A nanobody against a bacterial DUF1987 domain-containing protein

The site on this DUF1987 domain-containing protein posed a problem of mixed chemistry. It was mostly helical and rich in carboxylates, with hydrophobic and basic side chains among them, so a binder had to cover nonpolar surface without stranding charges away from water. No binding measurements entered this work, and every structure and outcome was computed.

Target sequence: MEPIHREATTSTPTIHFDPVQHVLQISGESYPENAIAYYAPLIDALSTYLGEPAANLTIKLNVRYLNTSSVKSLMDIFDIADEAHRRGQTVEVYWYHDIDDDRSLQIAEEFSEDLTLPFHTEALSNGNTV

Starting nanobody: QVQLQESGGGLVQAGGSLRLSCAGSGRTDDIFRYAWFRQAPGKEREFVSSINRFSGSAVYRDSVKGRFTIARDNAANAVYLQMNSLKPEDTAVYYCAARDFGIRDYYWGQGTQVTVSS

The predicted pose of the binder on its target:
């Protein structure tokens, strides 16, 4: 499976999917005009990758803002991950937030409420990045 | 602003059923989660159930699992609570609640009384 790398723009996050290291990273802010089109390649790749019973995944997020359509796309990503977890695959989420960014923490809490996979929130001190 | 109006409360015998309805109006486009809470006399308000408006994923307090079902109708901006196998301890004022994504505070309805007689 080919890795995915997308550089951040003004309105879209950095995305790095490494199927060899079993890591998905998403960082920044997301408010694209067409979130469905923006996220579709990643969602398709994750569905294929986690369709393999032996596949593991660690999802790492450092997200500061999401518009409503990006929330829906991220919800789809987490649902794919949670379904793989329920099938017995090792899938977990680390949500990083700046120590003073309560809004990002509230976003994480919202997503985790519906999920059964291990979902960890971690405060970053100044100078740390995902 | 979101306004919520409950209906469907009443008096029912133990073992019976009720269906609560909640109609939302106003600025409802940003609502991410609907919930039902209840408050019995002399007790604190407690969580009953919630539903993700988009995925339909539902969460229930343990004491109501298998007896209560939450559902939403996004076209009607409505949420429902089907309550089966009711027990006297389910007697409470039931509140519809809604909140925007990532916002801890709820918008609250006025409440509807449910009374389950033994």
């Amino acid at each position: 499976m080919e890795p995915i790398h997308r550089e951040a723009t003004t309105s879209t996050p950095t995305i790095h999917f490494d199927p060899v290291q079993h890591v998905l990273q998403i960082s920044g802010e997301s408010y694209p005009e067409n979130a469905i089109a923006y996220y579709a390649p990643l969602i398709d790749a994750l569905s294929t990758y986690l369709g393999e019973p032996a596949a593991n995944l660690t999802i790492k997020l450092n997200v500061r803002y999401l518009n409503t359509s990006s929330v829906k796309s991220l919800m789809d990503i987490f649902d794919i991950a949670d379904e793989a977890h329920r099938r017995g695959q090792t899938v977990e989420v680390y949500w990083y937030h700046d120590i003073d960014d309560d809004r990002s923490l509230q976003i994480a809490e919202e997503f985790s409420e519906d999920l059964t996979l291990p979902f960890h929130t971690e405060a970053l001190s100044n100078g740390n990045t995902v | 602003q979101v306004q919520l109006q409950e209906s469907g409360g009443g008096l029912v015998q133990a073992g019976g059923s009720l269906r609560l309805s909640c109609a939302g109006s106003g600025r409802t486009d940003d609502i991410f989660r609907y919930a039902w809470f209840r408050q019995a006399p002399g007790k604190e308000r407690e969580f009953v159930s919630s539903i993700n408006r988009f995925s339909g994923s539902a969460v229930y307090r343990d004491s109501v699992k298998g007896r209560f079902t939450i559902a939403r109708d996004n076209a009607a901006n409505a949420v429902y609570l089907q309550m089966n196998s009711l027990k006297p301890e389910d007697t409470a004022v039931y509140y519809c609640a809604a909140r925007d994504f990532g916002i801890r505070d709820y918008y609250w309805g006025q409440g509807t009384q449910v009374t389950v007689s033994s």

Residues were numbered sequentially along each chain, not by an antibody convention. A script chose the nanobody mutations, and each round was compared with the parent, the best design up to that point.

Round 1. D30S/F101Y/R104L changed CDR1 and CDR3. D30 had grazed target T68, F101 had packed against target V71, I107, E110 and F111, and R104 had paired with target D102 and E109 while resting on Q106. The mutations likely made the nanobody a far looser binder than the parent. No reliable pose emerged. Lost salt bridges or a hydroxyl in a nonpolar patch could have been responsible.

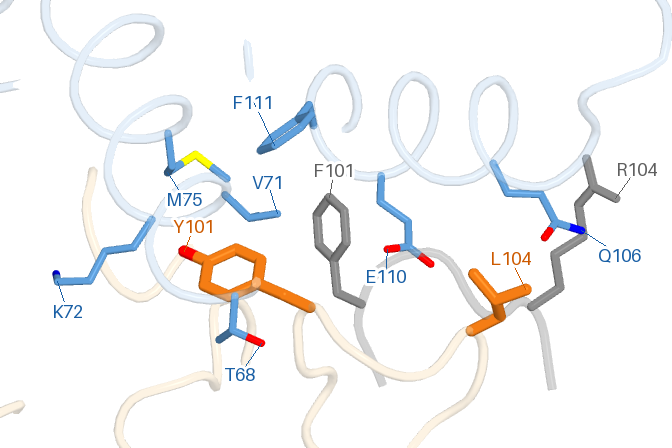
F101Y and R104L with target V71, Q106, E110 and F111, with old side chains gray, new ones orange and target residues blue. Only one of the repeated predictions is pictured each time, with dashes for its possible hydrogen bonds; the text counts only contacts that most of the models share.

Round 2. G102W replaced a CDR3 glycine whose backbone hydrogen-bonded to target E110. It was predicted to strongly disfavor complex formation, and the binder could not be placed with confidence. An indole probably did not fit where the backbone approached the target so closely.

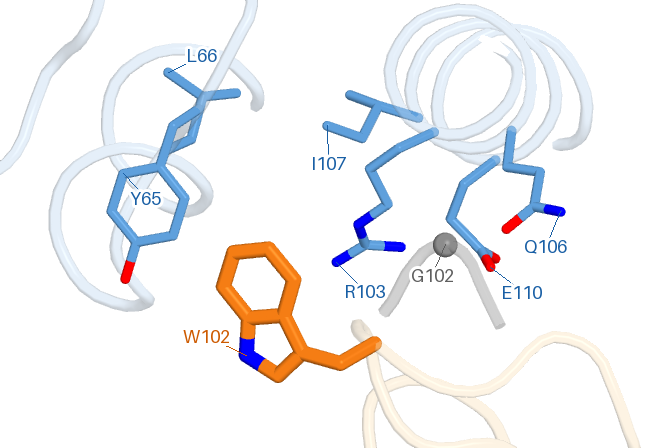
G102W overlaid on the parent's pose, with target R103, Q106, I107 and E110.

Round 3. D30N/R33H/G102S altered the light contact with target T68, the backbone-bonding glycine, and CDR1's R33, which formed salt bridges with target E110, E113 and D114. Predicted binding went down sharply, with no dependable pose. Histidine, shorter and mostly neutral, seemed a poor substitute among those carboxylates, though the other mutations may have contributed.

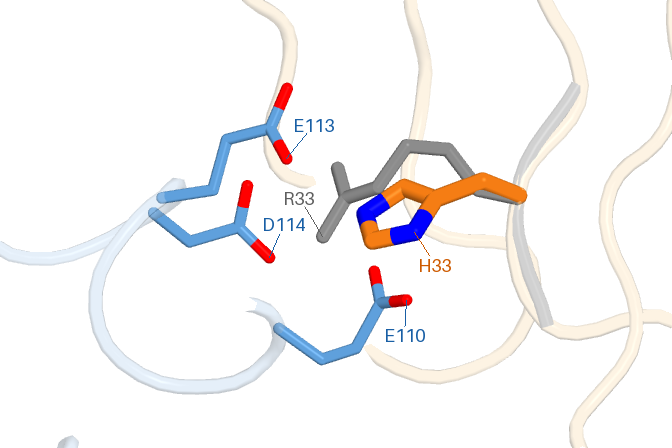
R33H overlaid on the parent's pose, with target E110, E113 and D114.

Round 4. S55Y enlarged a CDR2 serine that only brushed target M75 and D79. What happened to modelled binding was that it went down. The pose was uncertain, and the serine's faint contacts did not explain the loss.

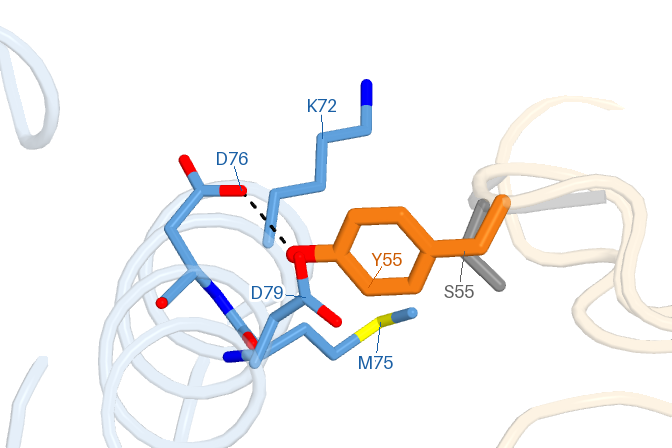
S55Y with target K72, M75, D76 and D79.

Round 5. F32Y/S57G/R104H changed CDR1's F32, which lay against target V71, M75 and E110, CDR2's S57, which rested on target D114, and the salt-bridging R104. Probably, this left the nanobody binding much less tightly. No trustworthy pose resulted. Histidine may have failed to reach target D102 and E109, but its effect was not separable from the others.

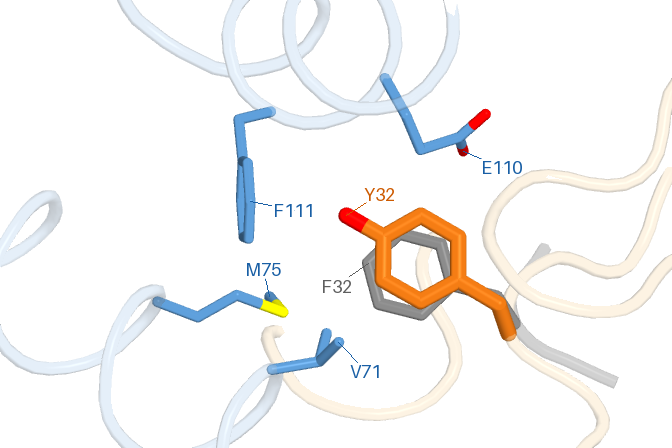
F32Y with target V71, M75, E110 and F111.

Round 6. F32L/F54D/R104H replaced F32 and R104 again, along with CDR2's F54, which packed against target K72 and M75. This variant underperformed the parent in predicted binding and had no settled pose. Losing aromatic cover around target M75 was one plausible cost, and losing the arginine another.

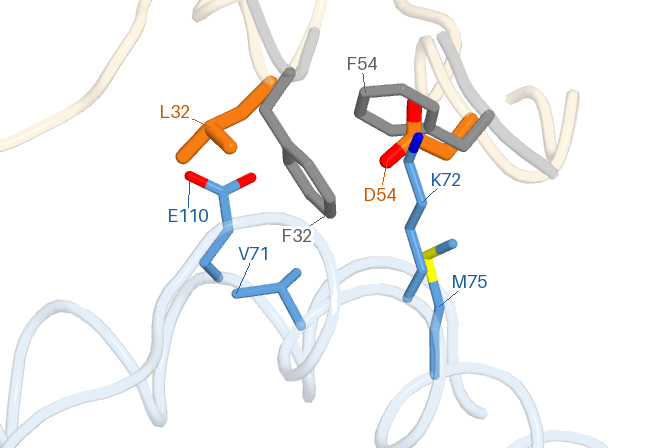
F32L and F54D overlaid on the parent's pose, with target V71, K72, M75 and E110.

Round 7. R99G removed a CDR3 side chain that paired with target E110 and E113. It likely made the nanobody a much looser binder. With no reliable pose to inspect, the simplest inference was that those glutamates needed a positive partner here, although glycine might also have loosened the loop.

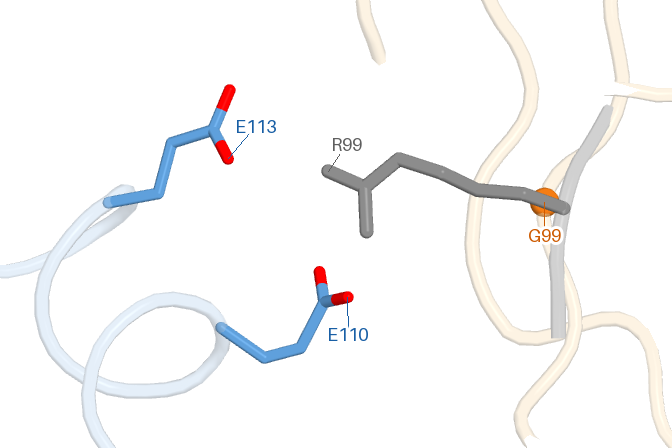
R99G overlaid on the parent's pose, with target E110 and E113.

Round 8. R33T/S57G/F101G shortened the arginine at the target's acidic cluster, the serine on target D114 and the phenylalanine on target V71, I107 and F111. The set was predicted to disfavor complex formation heavily, and gave no credible placement. Charge pairing and nonpolar packing were presumably lost together.

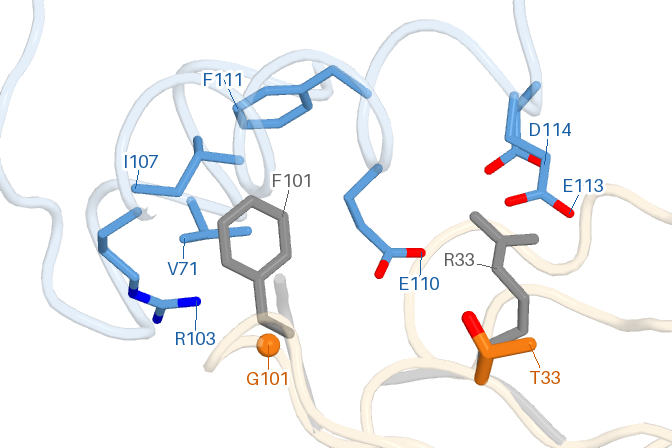
F101G and R33T overlaid on the parent's pose, with target V71, I107, E110, F111, E113 and D114.

Round 9. D30E/R33I/F54I changed the residues facing target T68, the E110/E113/D114 cluster and K72/M75, respectively. Computed binding fell steeply, and the pose was unresolved. Isoleucine offered the cluster no countercharge, a possible cause that this combination could not isolate.

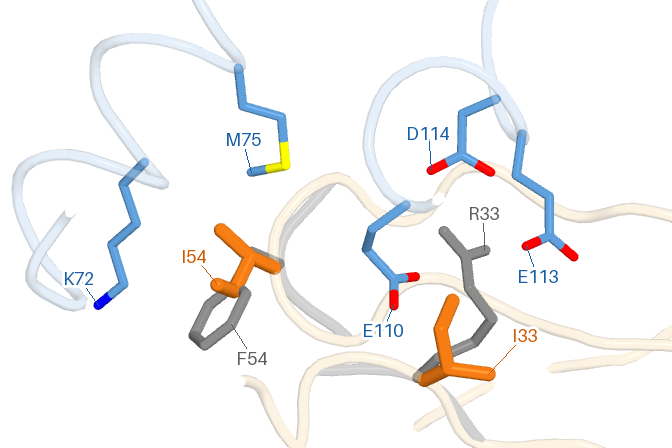
R33I and F54I overlaid on the parent's pose, with target K72, M75, E110, E113 and D114.

Round 10. S57K lengthened the serine resting on target D114 and gave it a positive charge. Predicted binding went up greatly, and this design became the parent. K57 still packed against D114 and now formed a salt bridge with target D79. Reaching that carboxylate apparently outweighed the nearby like charge of target R86.

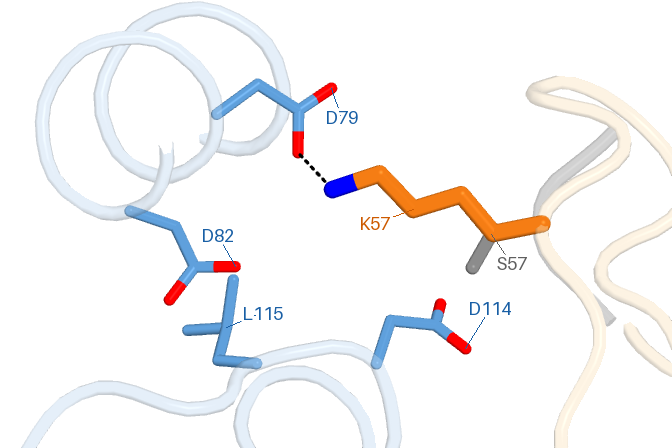
S57K with target D79, D82, D114 and L115.

Round 11. F32Y/F54E/S55V changed F32, on target V71, M75 and E110, F54, now on target K72, and S55, which had no persistent contact. Probably, the nanobody bound far less tightly than the new parent. No firm pose was found. Glutamate might have paired with K72, but making both rings' positions more polar may have cost more.

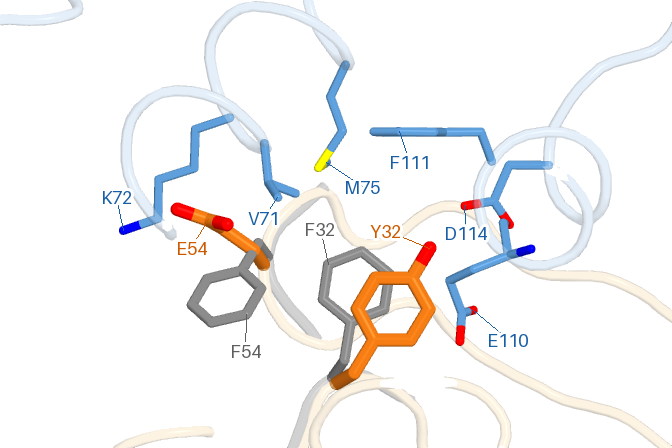
F32Y and F54E overlaid on the parent's pose, with target V71, K72, M75 and E110.

Round 12. F32R/N52K/G102K put positive charges in place of the ring on target M75, the CDR2 asparagine hydrogen-bonded to target D114, and the glycine whose backbone bonded to target R103 and E110. The variant fell far short of the parent in predicted binding and lacked a convincing pose. Even on an acidic surface, long cations perhaps disrupted packing and close hydrogen bonds.

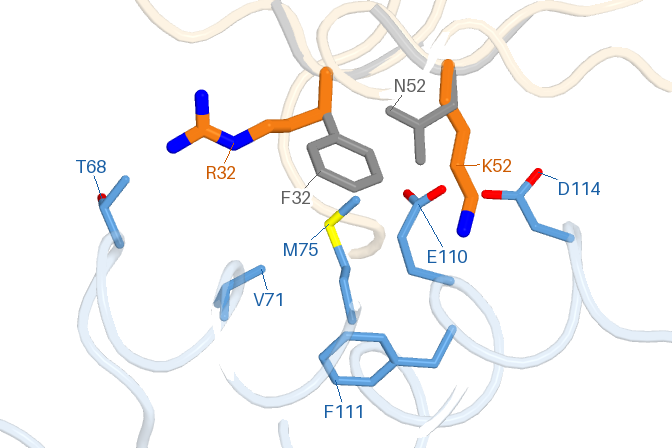
F32R and N52K overlaid on the parent's pose, with target V71, M75, E110 and D114.

Round 13. R104G removed the arginine that paired with target D102 and E109 and lay on Q106. It likely made the nanobody a far looser binder. G104 held no lasting contact. Binder R33 regained a salt bridge with target E113, and binder F54 its packing on target M75, but these evidently did not compensate. The arginine seemed to anchor this end of the interface.

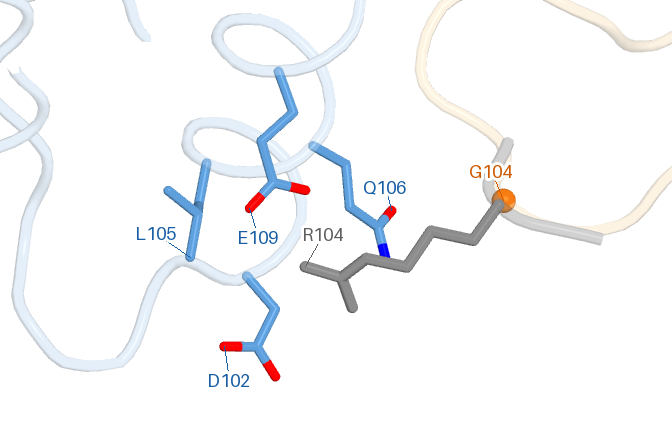
R104G with target D102, L105, Q106 and E109.

Round 14. R33G removed the side chain that paired with target E110 and D114 and packed against E113. It was predicted to disfavor complex formation severely, leaving no reliable pose. As a lone mutation, it suggested that the acidic cluster relied on this arginine, in line with the earlier combinations that replaced it.

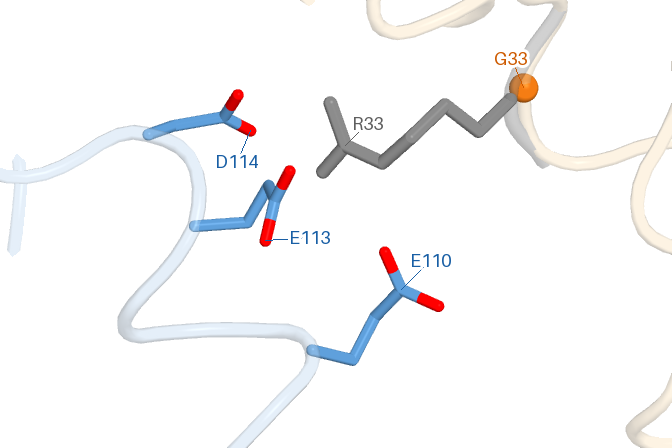
R33G overlaid on the parent's pose, with target E110, E113 and D114.

Round 15. S50N/R99K/I103D changed CDR2's S50, which had no regular contact, R99, now paired with target E110, and CDR3's I103, which skimmed target R103 and E110. Predicted binding went up, and the variant became the parent. N50 hydrogen-bonded to target E113, K99 kept the E110 salt bridge, and binder D103 paired with target R103. Binder K57 also no longer sat close to target R86. Better polar matching probably helped, though no single mutation could be credited.

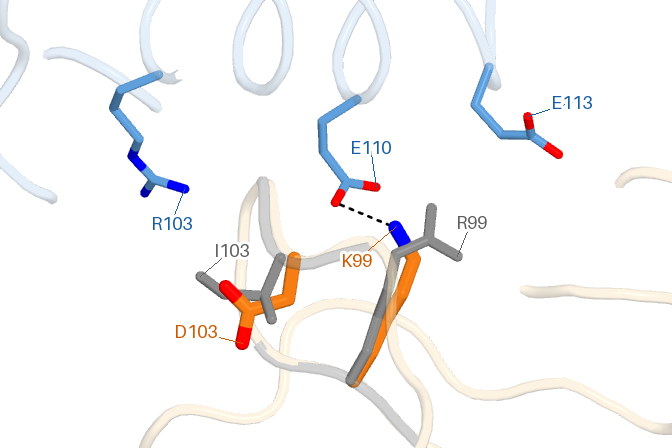
R99K and I103D with target R103, E110 and E113.

Round 16. N50S/K57S/R104G restored the serines at the positions contacting target E113 and D79/D114, and removed the arginine facing target D102 and E109. Modelled binding dropped a long way, with no secure pose. R104G alone had been costly in round 13, so the reversions' share remained unknown.

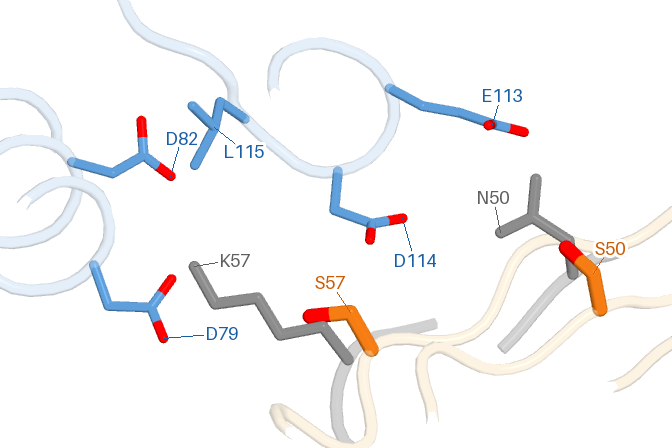
K57S and N50S with target D79, D82, E113, D114 and L115.

The best design overall was that of round 15, carrying S50N/S57K/R99K/I103D. It had a confidently modelled interface and was predicted to bind far better than the starting nanobody.

Final nanobody: QVQLQESGGGLVQAGGSLRLSCAGSGRTDDIFRYAWFRQAPGKEREFVSNINRFSGKAVYRDSVKGRFTIARDNAANAVYLQMNSLKPEDTAVYYCAAKDFGDRDYYWGQGTQVTVSS

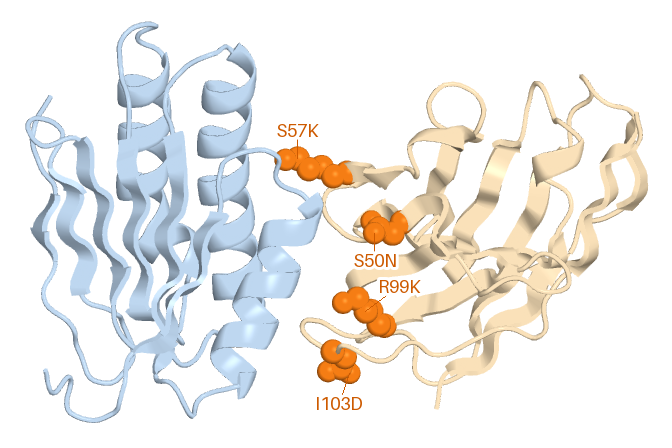
The whole final complex, with the target pale blue, the binder pale orange and side chains differing from the start as orange spheres.

The predictions favored long, positive side chains placed at particular carboxylates: binder R33 at target E110 and D114, R104 at target D102 and E109, and K57 at target D79. Binder position 99, facing target E110, accepted arginine or lysine. Binder N50 and N52 supplied hydrogen bonds to target E113 and D114, and binder D103 answered the target's basic R103, although none was tested alone.

The favored designs also kept phenylalanine at binder positions 32, 54 and 101, covering target M75, K72 and the V71/I107/F111 patch, respectively. That evidence was weaker, since these rings were only changed in combinations. The predictions argued against stripping the side chains from binder positions 33, 99 or 104, putting tyrosine at 55, or adding positive charge indiscriminately. They favored leaving binder position 102 as glycine, with its backbone close against target E110.